# Substitutions in a minibinder against ribosomal protein uS8c

The target is the eukaryotic small ribosomal subunit protein uS8c: MSTDTFSNLLTQLRNAVDKGQKTVFLPKTKYSQKIVEILFQERLIDHFEEVCKEGTNDIFLQVALKYKNKKPVFSNLKRISKPGLRIYTRHKDITKVFNGIGITLISTSKGIMTDKNAAKLGLGGELLCSIW

The starting design is a 67-residue minibinder: SREARIKERISNLLMESVPYVLKFKRERDFKRLHRLFMALYNGGDIEEILEEAEEFLAELEEADANQ

In silico complex, binder last:
Amino acid sequence: MSTDTFSNLLTQLRNAVDKGQKTVFLPKTKYSQKIVEILFQERLIDHFEEVCKEGTNDIFLQVALKYKNKKPVFSNLKRISKPGLRIYTRHKDITKVFNGIGITLISTSKGIMTDKNAAKLGLGGELLCSIW
Amino acid sequence: SREARIKERISNLLMESVPYVLKFKRERDFKRLHRLFMALYNGGDIEEILEEAEEFLAELEEADANQ
């Protein structure tokens, strides 16, 4: 998995949340699409839609960030696996650490999913990040 | 603020501990890491949590060096 693309995604989200922005525009990739879908399913963002910038063929995801009482619904996005240190684990080991604390994204043979969904399916994989 | 910076420092220490805890697979390490995360999340004493988080990572690093 390319480090630059995923790290850029997390940085863009973190910066937008830190600045209190209502929306953020992320380049559409297979990773950004899947991650934004998970964020929506987990109710961490309000909604998202694809947009095409006028004058370009580039497709972006317009993400509506979610705030409650002027506080972001999530404020921490921490990378777990890095290019120089890939972290693989079973689903049950992850739930021992992060149970009750946000969500953890895992890259499995069936794609990127939450630790909860991976546990349901009995799948392990590469730990991508934790969000809380 | 200073409090926010201490909380960020704690978060980073605990995340640095994760690979060691998953490598060693010792139940006591899972429990200690989880307890520290919960203490930070629930608003415990950040100075005490910081000290414990620093001690925990140091113990993990020492254990890793001795294997």
């Amino acid at each position: 998995m390319s480090t630059d693309t995923f790290s850029n995604l997390l940085t863009q989200l973190r910066n937008a949340v830190d600045k209190g922005q209502k929306t953020v525009f992320l380049p559409k990739t297979k990773y950004s699409q899947k991650i934004v879908e998970i964020l929506f399913q987990e109710r961490l963002i309000d909604h998202f839609e694809e947009v095409c910038k006028e004058g370009t063929n580039d497709i972006f995801l317009q993400v509506a960030l979610k705030y409650k009482n002027k506080k972001p619904v999530f404020s921490n996005l921490k990378r777990i696996s890095k290019p120089g240190l890939r972290i693989y684990t079973r689903h049950k080991d992850i739930t021992k650490v992060f149970n009750g604390i946000g969500i953890t994204l895992i890259s499995t043979s069936k794609g990127i999913m939450t630790d909860k969904n991976a546990a349901k399916l009995g799948l392990g994989g590469e730990l991508l990040c934790s969000i809380w | 603020s200073r409090e926010a910076r201490i909380k960020e420092r704690i978060s980073n220490l605990l995340m640095e501990s994760v690979p060691y805890v998953l490598k060693f697979k010792r139940e006591r390490d899972f429990k200690r890491l989880h307890r520290l995360f919960m203490a930070l999340y629930n608003g415990g004493d950040i100075e005490e949590i910081l000290e414990e988080a620093e001690e925990f990572l140091a113990e993990l690093e020492e254990a890793d060096a001795n294997q």

The target site combines a nonpolar surface (I80, I87, V97, F98, I101, W132) with charged residues (K78, R90, D93, K96). The binder meets it with two helices: the first runs past K78, I80 and I87, and the second past V97, I101 and W132.

All structures and binding effects here come from computation rather than measurement. Each design modifies the reference, meaning the best design so far, and is compared with it. Substitutions are always in the binder, and residues numbered 76 or higher always belong to the target.

## Design 1

The first substitution is F to L at position 37, where the second helix rests on V97, F98 and I101. Predicted binding is stronger, and this becomes the reference. L37 keeps F98 and I101, while binder S11 gains a hydrogen bond to K78. The smaller nonpolar side chain may let the helices settle better.

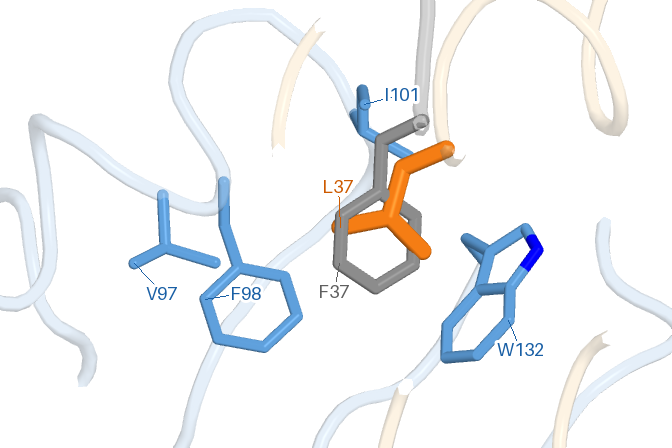
F to L at position 37 beside target V97, F98, I101 and W132, with the old side chain gray, the new one orange and target residues blue. Here and below, any dashes link polar atoms that lie close in one sampled model; the text follows the consensus of the predictions, so the two can differ.

## Design 2

Three substitutions come together: L to D at position 22, L to M at 33 and M to L at 38. The original residues touch T89 and D93, V97, and I101, respectively. The design is predicted to bind much more weakly and has no reliable placement. Repulsion between D22 and target D93 is one plausible cause.

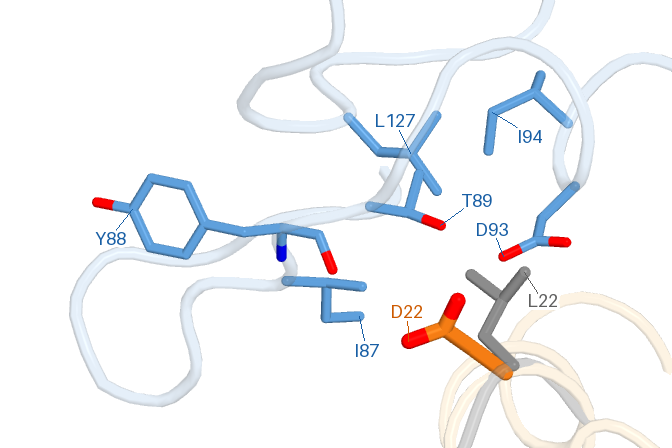
L to D at position 22, overlaid on the earlier pose, near target I87, T89 and D93.

## Design 3

Next come M to E at position 15, L to A at 37 and Y to L at 41. Between them, the old side chains cover K78, F98, I101 and W132. Predicted binding is far weaker, with no dependable pose. Adding charge and shrinking side chains probably strips away much of the nonpolar packing.

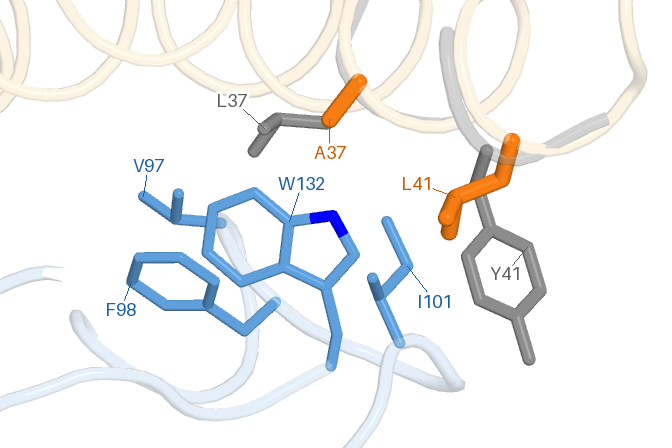
Y to L at position 41 and L to A at 37, overlaid on the earlier pose, near target F98, I101 and W132.

## Design 4

This design makes P to Y at position 19 (on I87), E to M at 27 (salt-bridged to K96) and L to W at 37 (on F98 and I101). It is a poorer predicted binder, and its placement is uncertain. Tryptophan may be too bulky, though either other substitution could contribute.

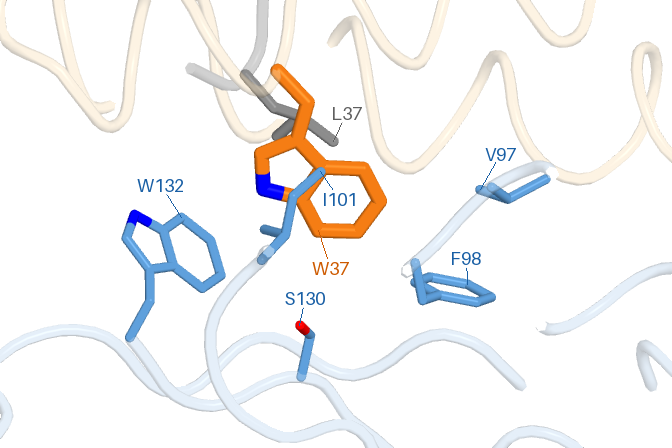
L to W at position 37, near target V97, F98 and I101.

## Design 5

The substitutions are L to M at position 37 and M to L at 38; both old residues touch I101, and L37 also touches F98. The swap is predicted to weaken binding. Those contacts persist, but binder S11 loses its hydrogen bond to K78, and H34 lets go of V97 and the N99 backbone. Side-chain shape here may influence how the whole binder sits.

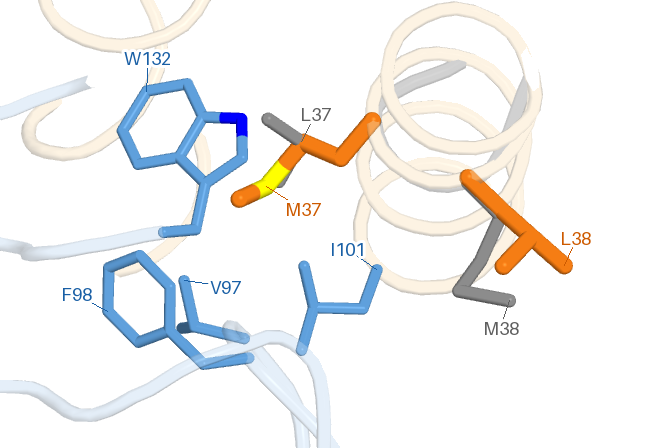
L to M at position 37 and M to L at 38, near target F98 and I101.

## Design 6

In the first helix we have E to D at position 8 and S to A at 11. E8 grazes K78, while S11 hydrogen-bonds to it and rests on W132. The pair is predicted to be beneficial and is carried forward. D8 forms salt bridges with target R14 and K78, and A11 lies against K78 and W132. Better charge pairing, a methyl group suited to the tryptophan, or both could be responsible.

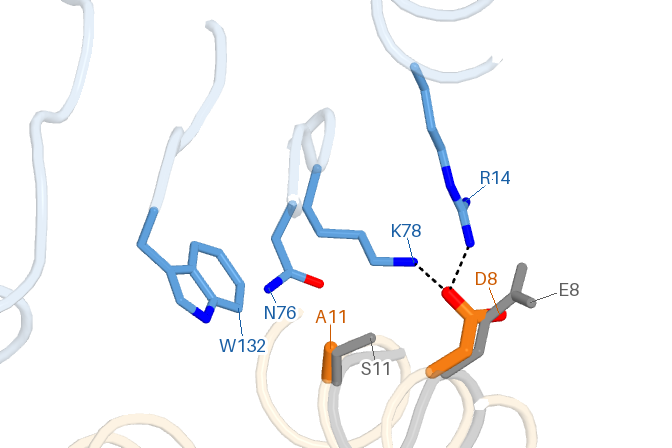
S to A at position 11 and E to D at 8, near target R14, K78 and W132.

## Design 7

Here we see N to R at position 12 and M to Q at 15. N12 hydrogen-bonds to K78, and M15 nestles among K78, I80, F98 and W132. Predicted binding falls sharply, leaving no trustworthy pose. Arginine could repel K78, and glutamine likely suits the nonpolar patch poorly.

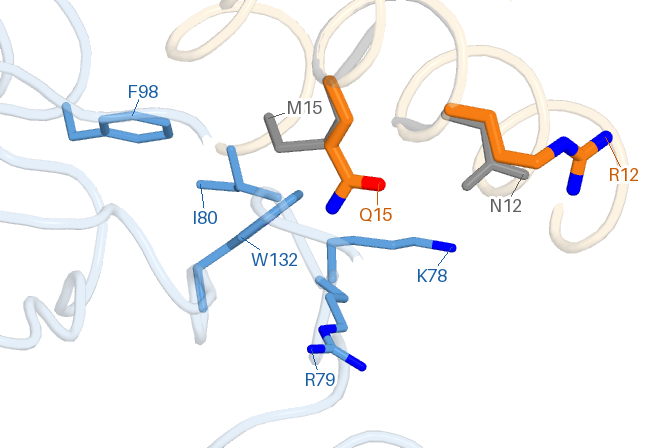
M to Q at position 15 and N to R at 12, overlaid on the earlier pose, near target K78, I80, F98 and W132.

## Design 8

The second helix receives E to P at position 27 and F to P at 30. E27 pairs with K96, and F30 covers D93, K96 and V97. The design is predicted to bind more weakly. P27 makes no lasting contact, P30 only brushes V97, and the salt bridge from binder K25 to D93 disappears. Proline, lacking a backbone NH, may also distort the helix.

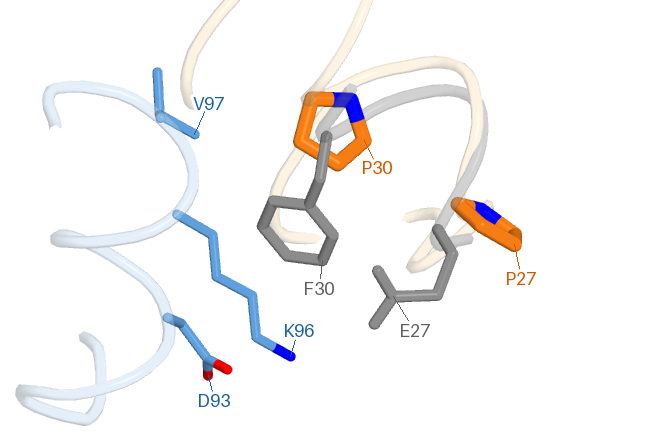
F to P at position 30 and E to P at 27, near target D93, K96 and V97.

## Design 9

This design combines P to Q at position 19 with K to Q at 25. P19 touches I87, while K25 pairs with D93 but sits near the similarly charged R90. The combination is predicted to be neutral, and the reference stays. Q19 reaches L85 and I87, and Q25 hydrogen-bonds to D93. Removing the charge may give up attraction and repulsion in similar measure.

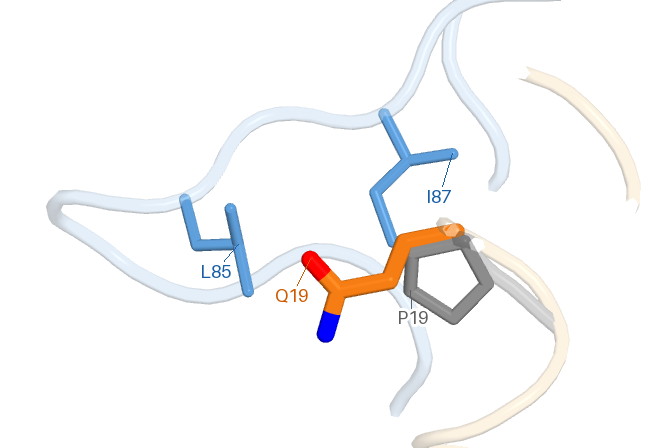
P to Q at position 19, near target L85 and I87.

## Design 10

The substitutions are L to P at position 33, which touches V97, and L to G at 37, which touches V97, F98 and I101. The result is a far poorer predicted binder with no settled pose. Both new residues tend to destabilize helices, and glycine leaves no side chain to pack.

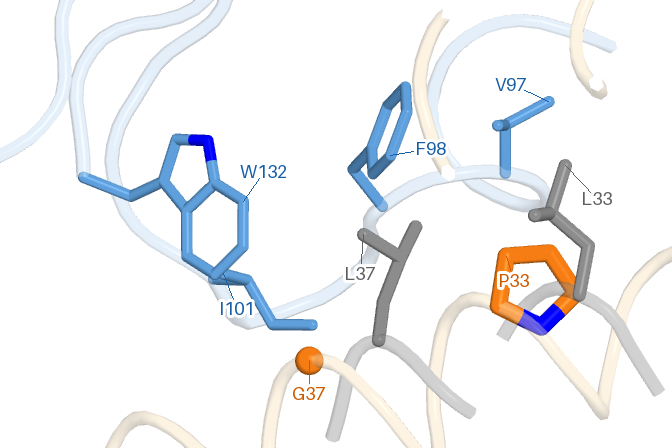
L to G at position 37 and L to P at 33, near target V97, F98 and I101.

## Design 11

Now come L to Y at position 37 (on V97, F98 and I101) and Y to N at 41 (on I101 and W132). These are predicted to be strongly deleterious. Y37 trades V97 for W132, while N41 hydrogen-bonds to W132 but leaves I101. The new bond apparently cannot make up for altered nonpolar packing.

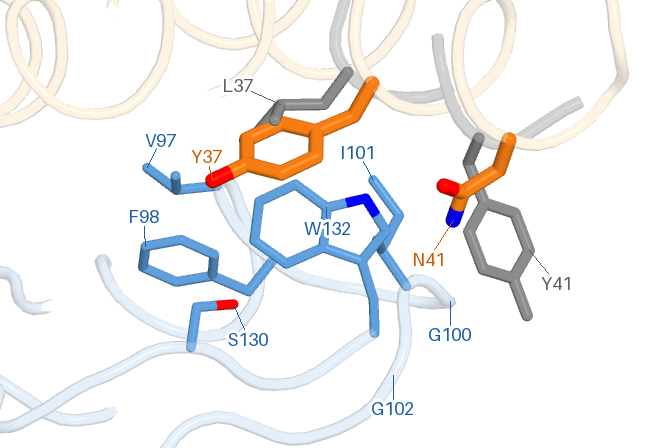
L to Y at position 37 and Y to N at 41, near target F98, I101 and W132.

## Design 12

This design has A to Q at position 11, E to D at 27 and R to K at 35. A11 touches K78 and W132, E27 pairs with K96, and R35 has no consistent target partner. Predicted binding is weaker. Q11 adds a hydrogen bond to N76, but D27 hardly reaches K96, and K35 stays clear of the target. Crowding at 11 or the lost salt bridge could explain the drop.

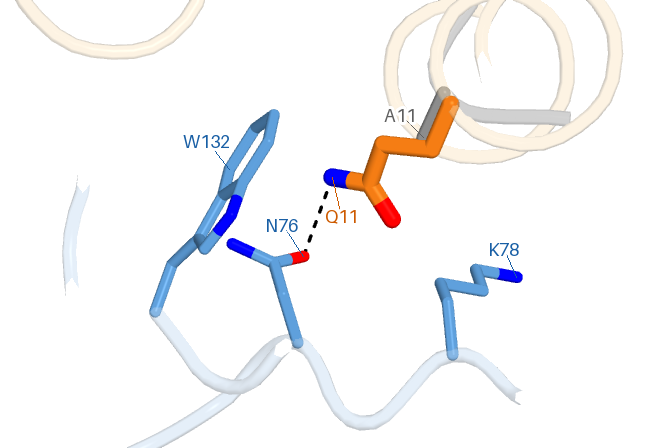
A to Q at position 11, near target N76, K78 and W132.

## Design 13

P to Q at position 19, against I87, now appears alone. Predicted binding is essentially unchanged, so the reference stands. Glutamine keeps the I87 contact, suggesting that proline is not required.

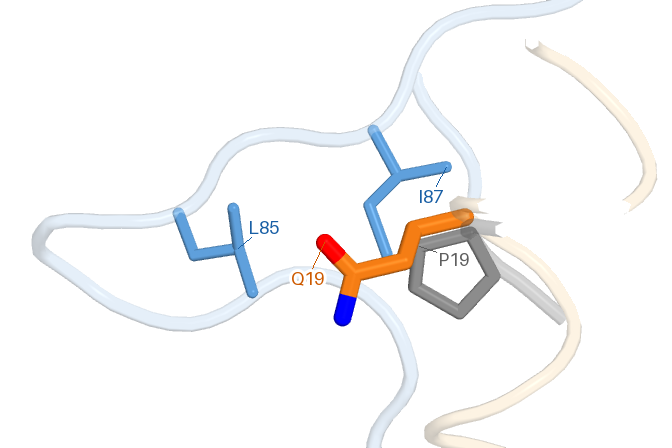
P to Q at position 19, beside target L85 and I87.

## Design 14

The substitutions are H to W at position 34 (on V97) and Y to Q at 41 (on I101 and W132). Together they are predicted to weaken binding. W34 reaches I101 and hydrogen-bonds to the N99 backbone, but Q41 merely skims G100, I101 and W132. Losing the tyrosine ring may outweigh the gains.

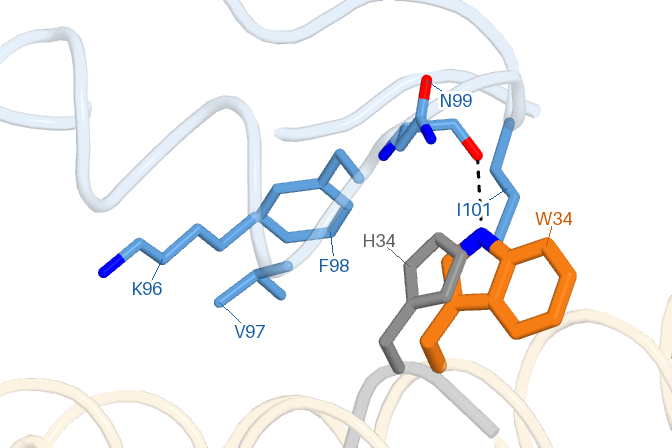
H to W at position 34, near target V97, N99 and I101.

## Design 15

This design joins P to Q at position 19, M to K at 38 and L to D at 40. P19 touches I87, M38 touches I101, and L40 grazes W132. It is predicted to bind more tightly and becomes the reference. Q19 spans L85 and I87, K38 keeps I101, and D40 hydrogen-bonds to N76 and W132. Binder H34 also gains I101, and L37 gains W132. Since Q19 alone was neutral, the benefit probably involves position 38 or 40.

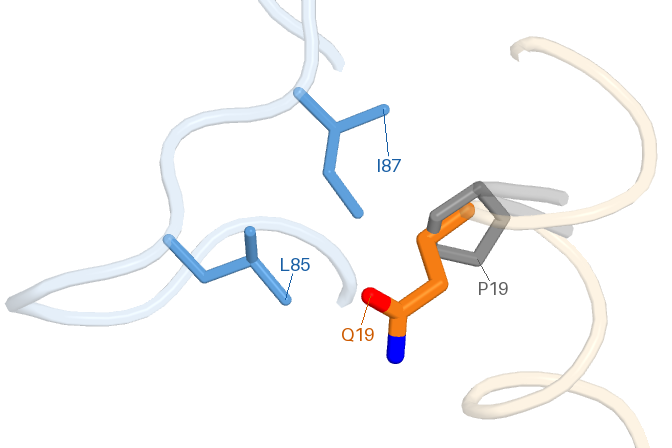
P to Q at position 19, shown with target L85 and I87.

## Design 16

Next are K to N at position 7, N to M at 12 and K to Q at 38. K7 brushes N76, N12 hydrogen-bonds to K78, and K38 lies on I101. This is a poorer predicted binder. Each new residue only skims its partner, so the lost hydrogen bond and looser I101 packing are both plausible causes.

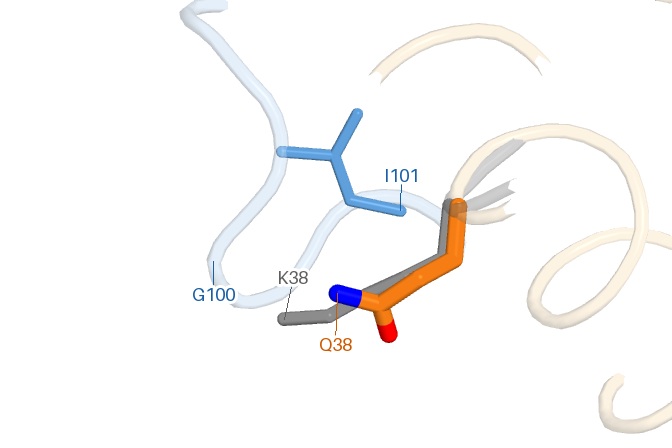
K to Q at position 38, near target G100 and I101.

## Design 17

The single substitution is V to M at position 18, which touches I80. It is predicted to be deleterious. M18 extends to I94 and F98, yet binder L37 loses I101. The longer side chain may nudge the second helix out of place.

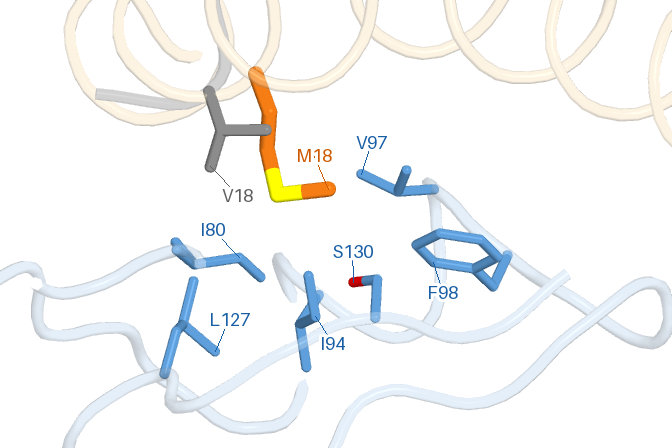
V to M at position 18, near target I80, I94 and F98.

## Design 18

Here K to A at position 7 accompanies F to M at 30. K7 grazes N76, and F30 covers D93, K96 and V97. The pair is predicted to strengthen binding, giving a new reference. Both positions keep their partners, while binder M15 gains S130 and V18 gains F98. The binder may sit more snugly, but the contacts do not reveal which substitution helps.

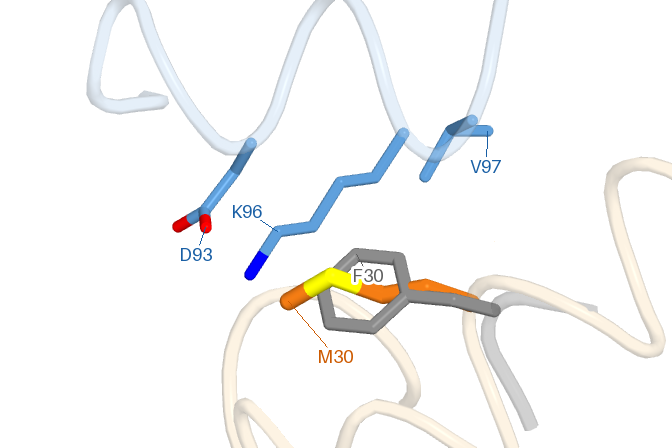
F to M at position 30, near target D93, K96 and V97.

## Design 19

The substitutions are D to H at position 8, which is salt-bridged to K78, and Q to Y at 19, which touches I87. Predicted binding is much weaker. H8 makes only a hydrogen bond to K78, while Y19 contacts L85 and I87. The lost charge pair may matter, though tyrosine at 19 also appeared in the weaker design 4.

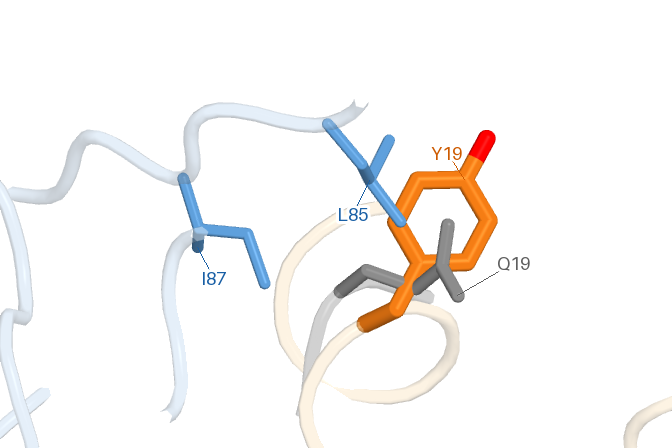
Q to Y at position 19, near target L85 and I87.

## What the target wants

The best overall is design 18, which carries the substitutions of designs 1, 6, 15 and 18. It has a confidently modelled interface and is predicted to bind far more tightly than the starting design.

Its sequence is: SREARIADRIANLLMESVQYVLKFKRERDMKRLHRLLKADYNGGDIEEILEEAEEFLAELEEADANQ

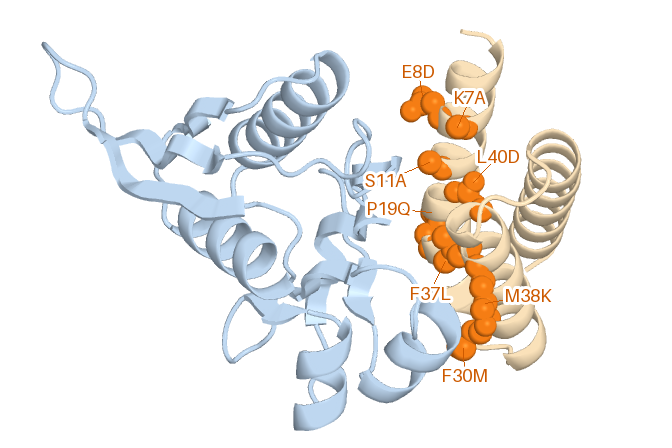
The final complex, with the target pale blue, the binder pale orange and side chains that differ from the start as orange spheres.

The predictions favor a well-fitted nonpolar center: binder M15 against I80 and W132, L37 against F98, I101 and W132, and the Y41 ring over I101 and W132. Around it, they favor small A11, compact V18, and L22, M30 and L33 covering the surface from T89 to V97. At the edges, they favor D8 and N12 engaging K78, and D40 bonding to N76 and W132. Positions 19 and 25 tolerate glutamine, and lysine can serve at 38.

The predictions argue against polar residues at 15, very small or aromatic ones at 37, losing the ring at 41, and proline or glycine in the second helix. They also caution against placing like charges beside K78 or D93. Most of these preferences are inferred from combined substitutions, so the clearest single lessons are leucine over phenylalanine at 37 and valine over methionine at 18.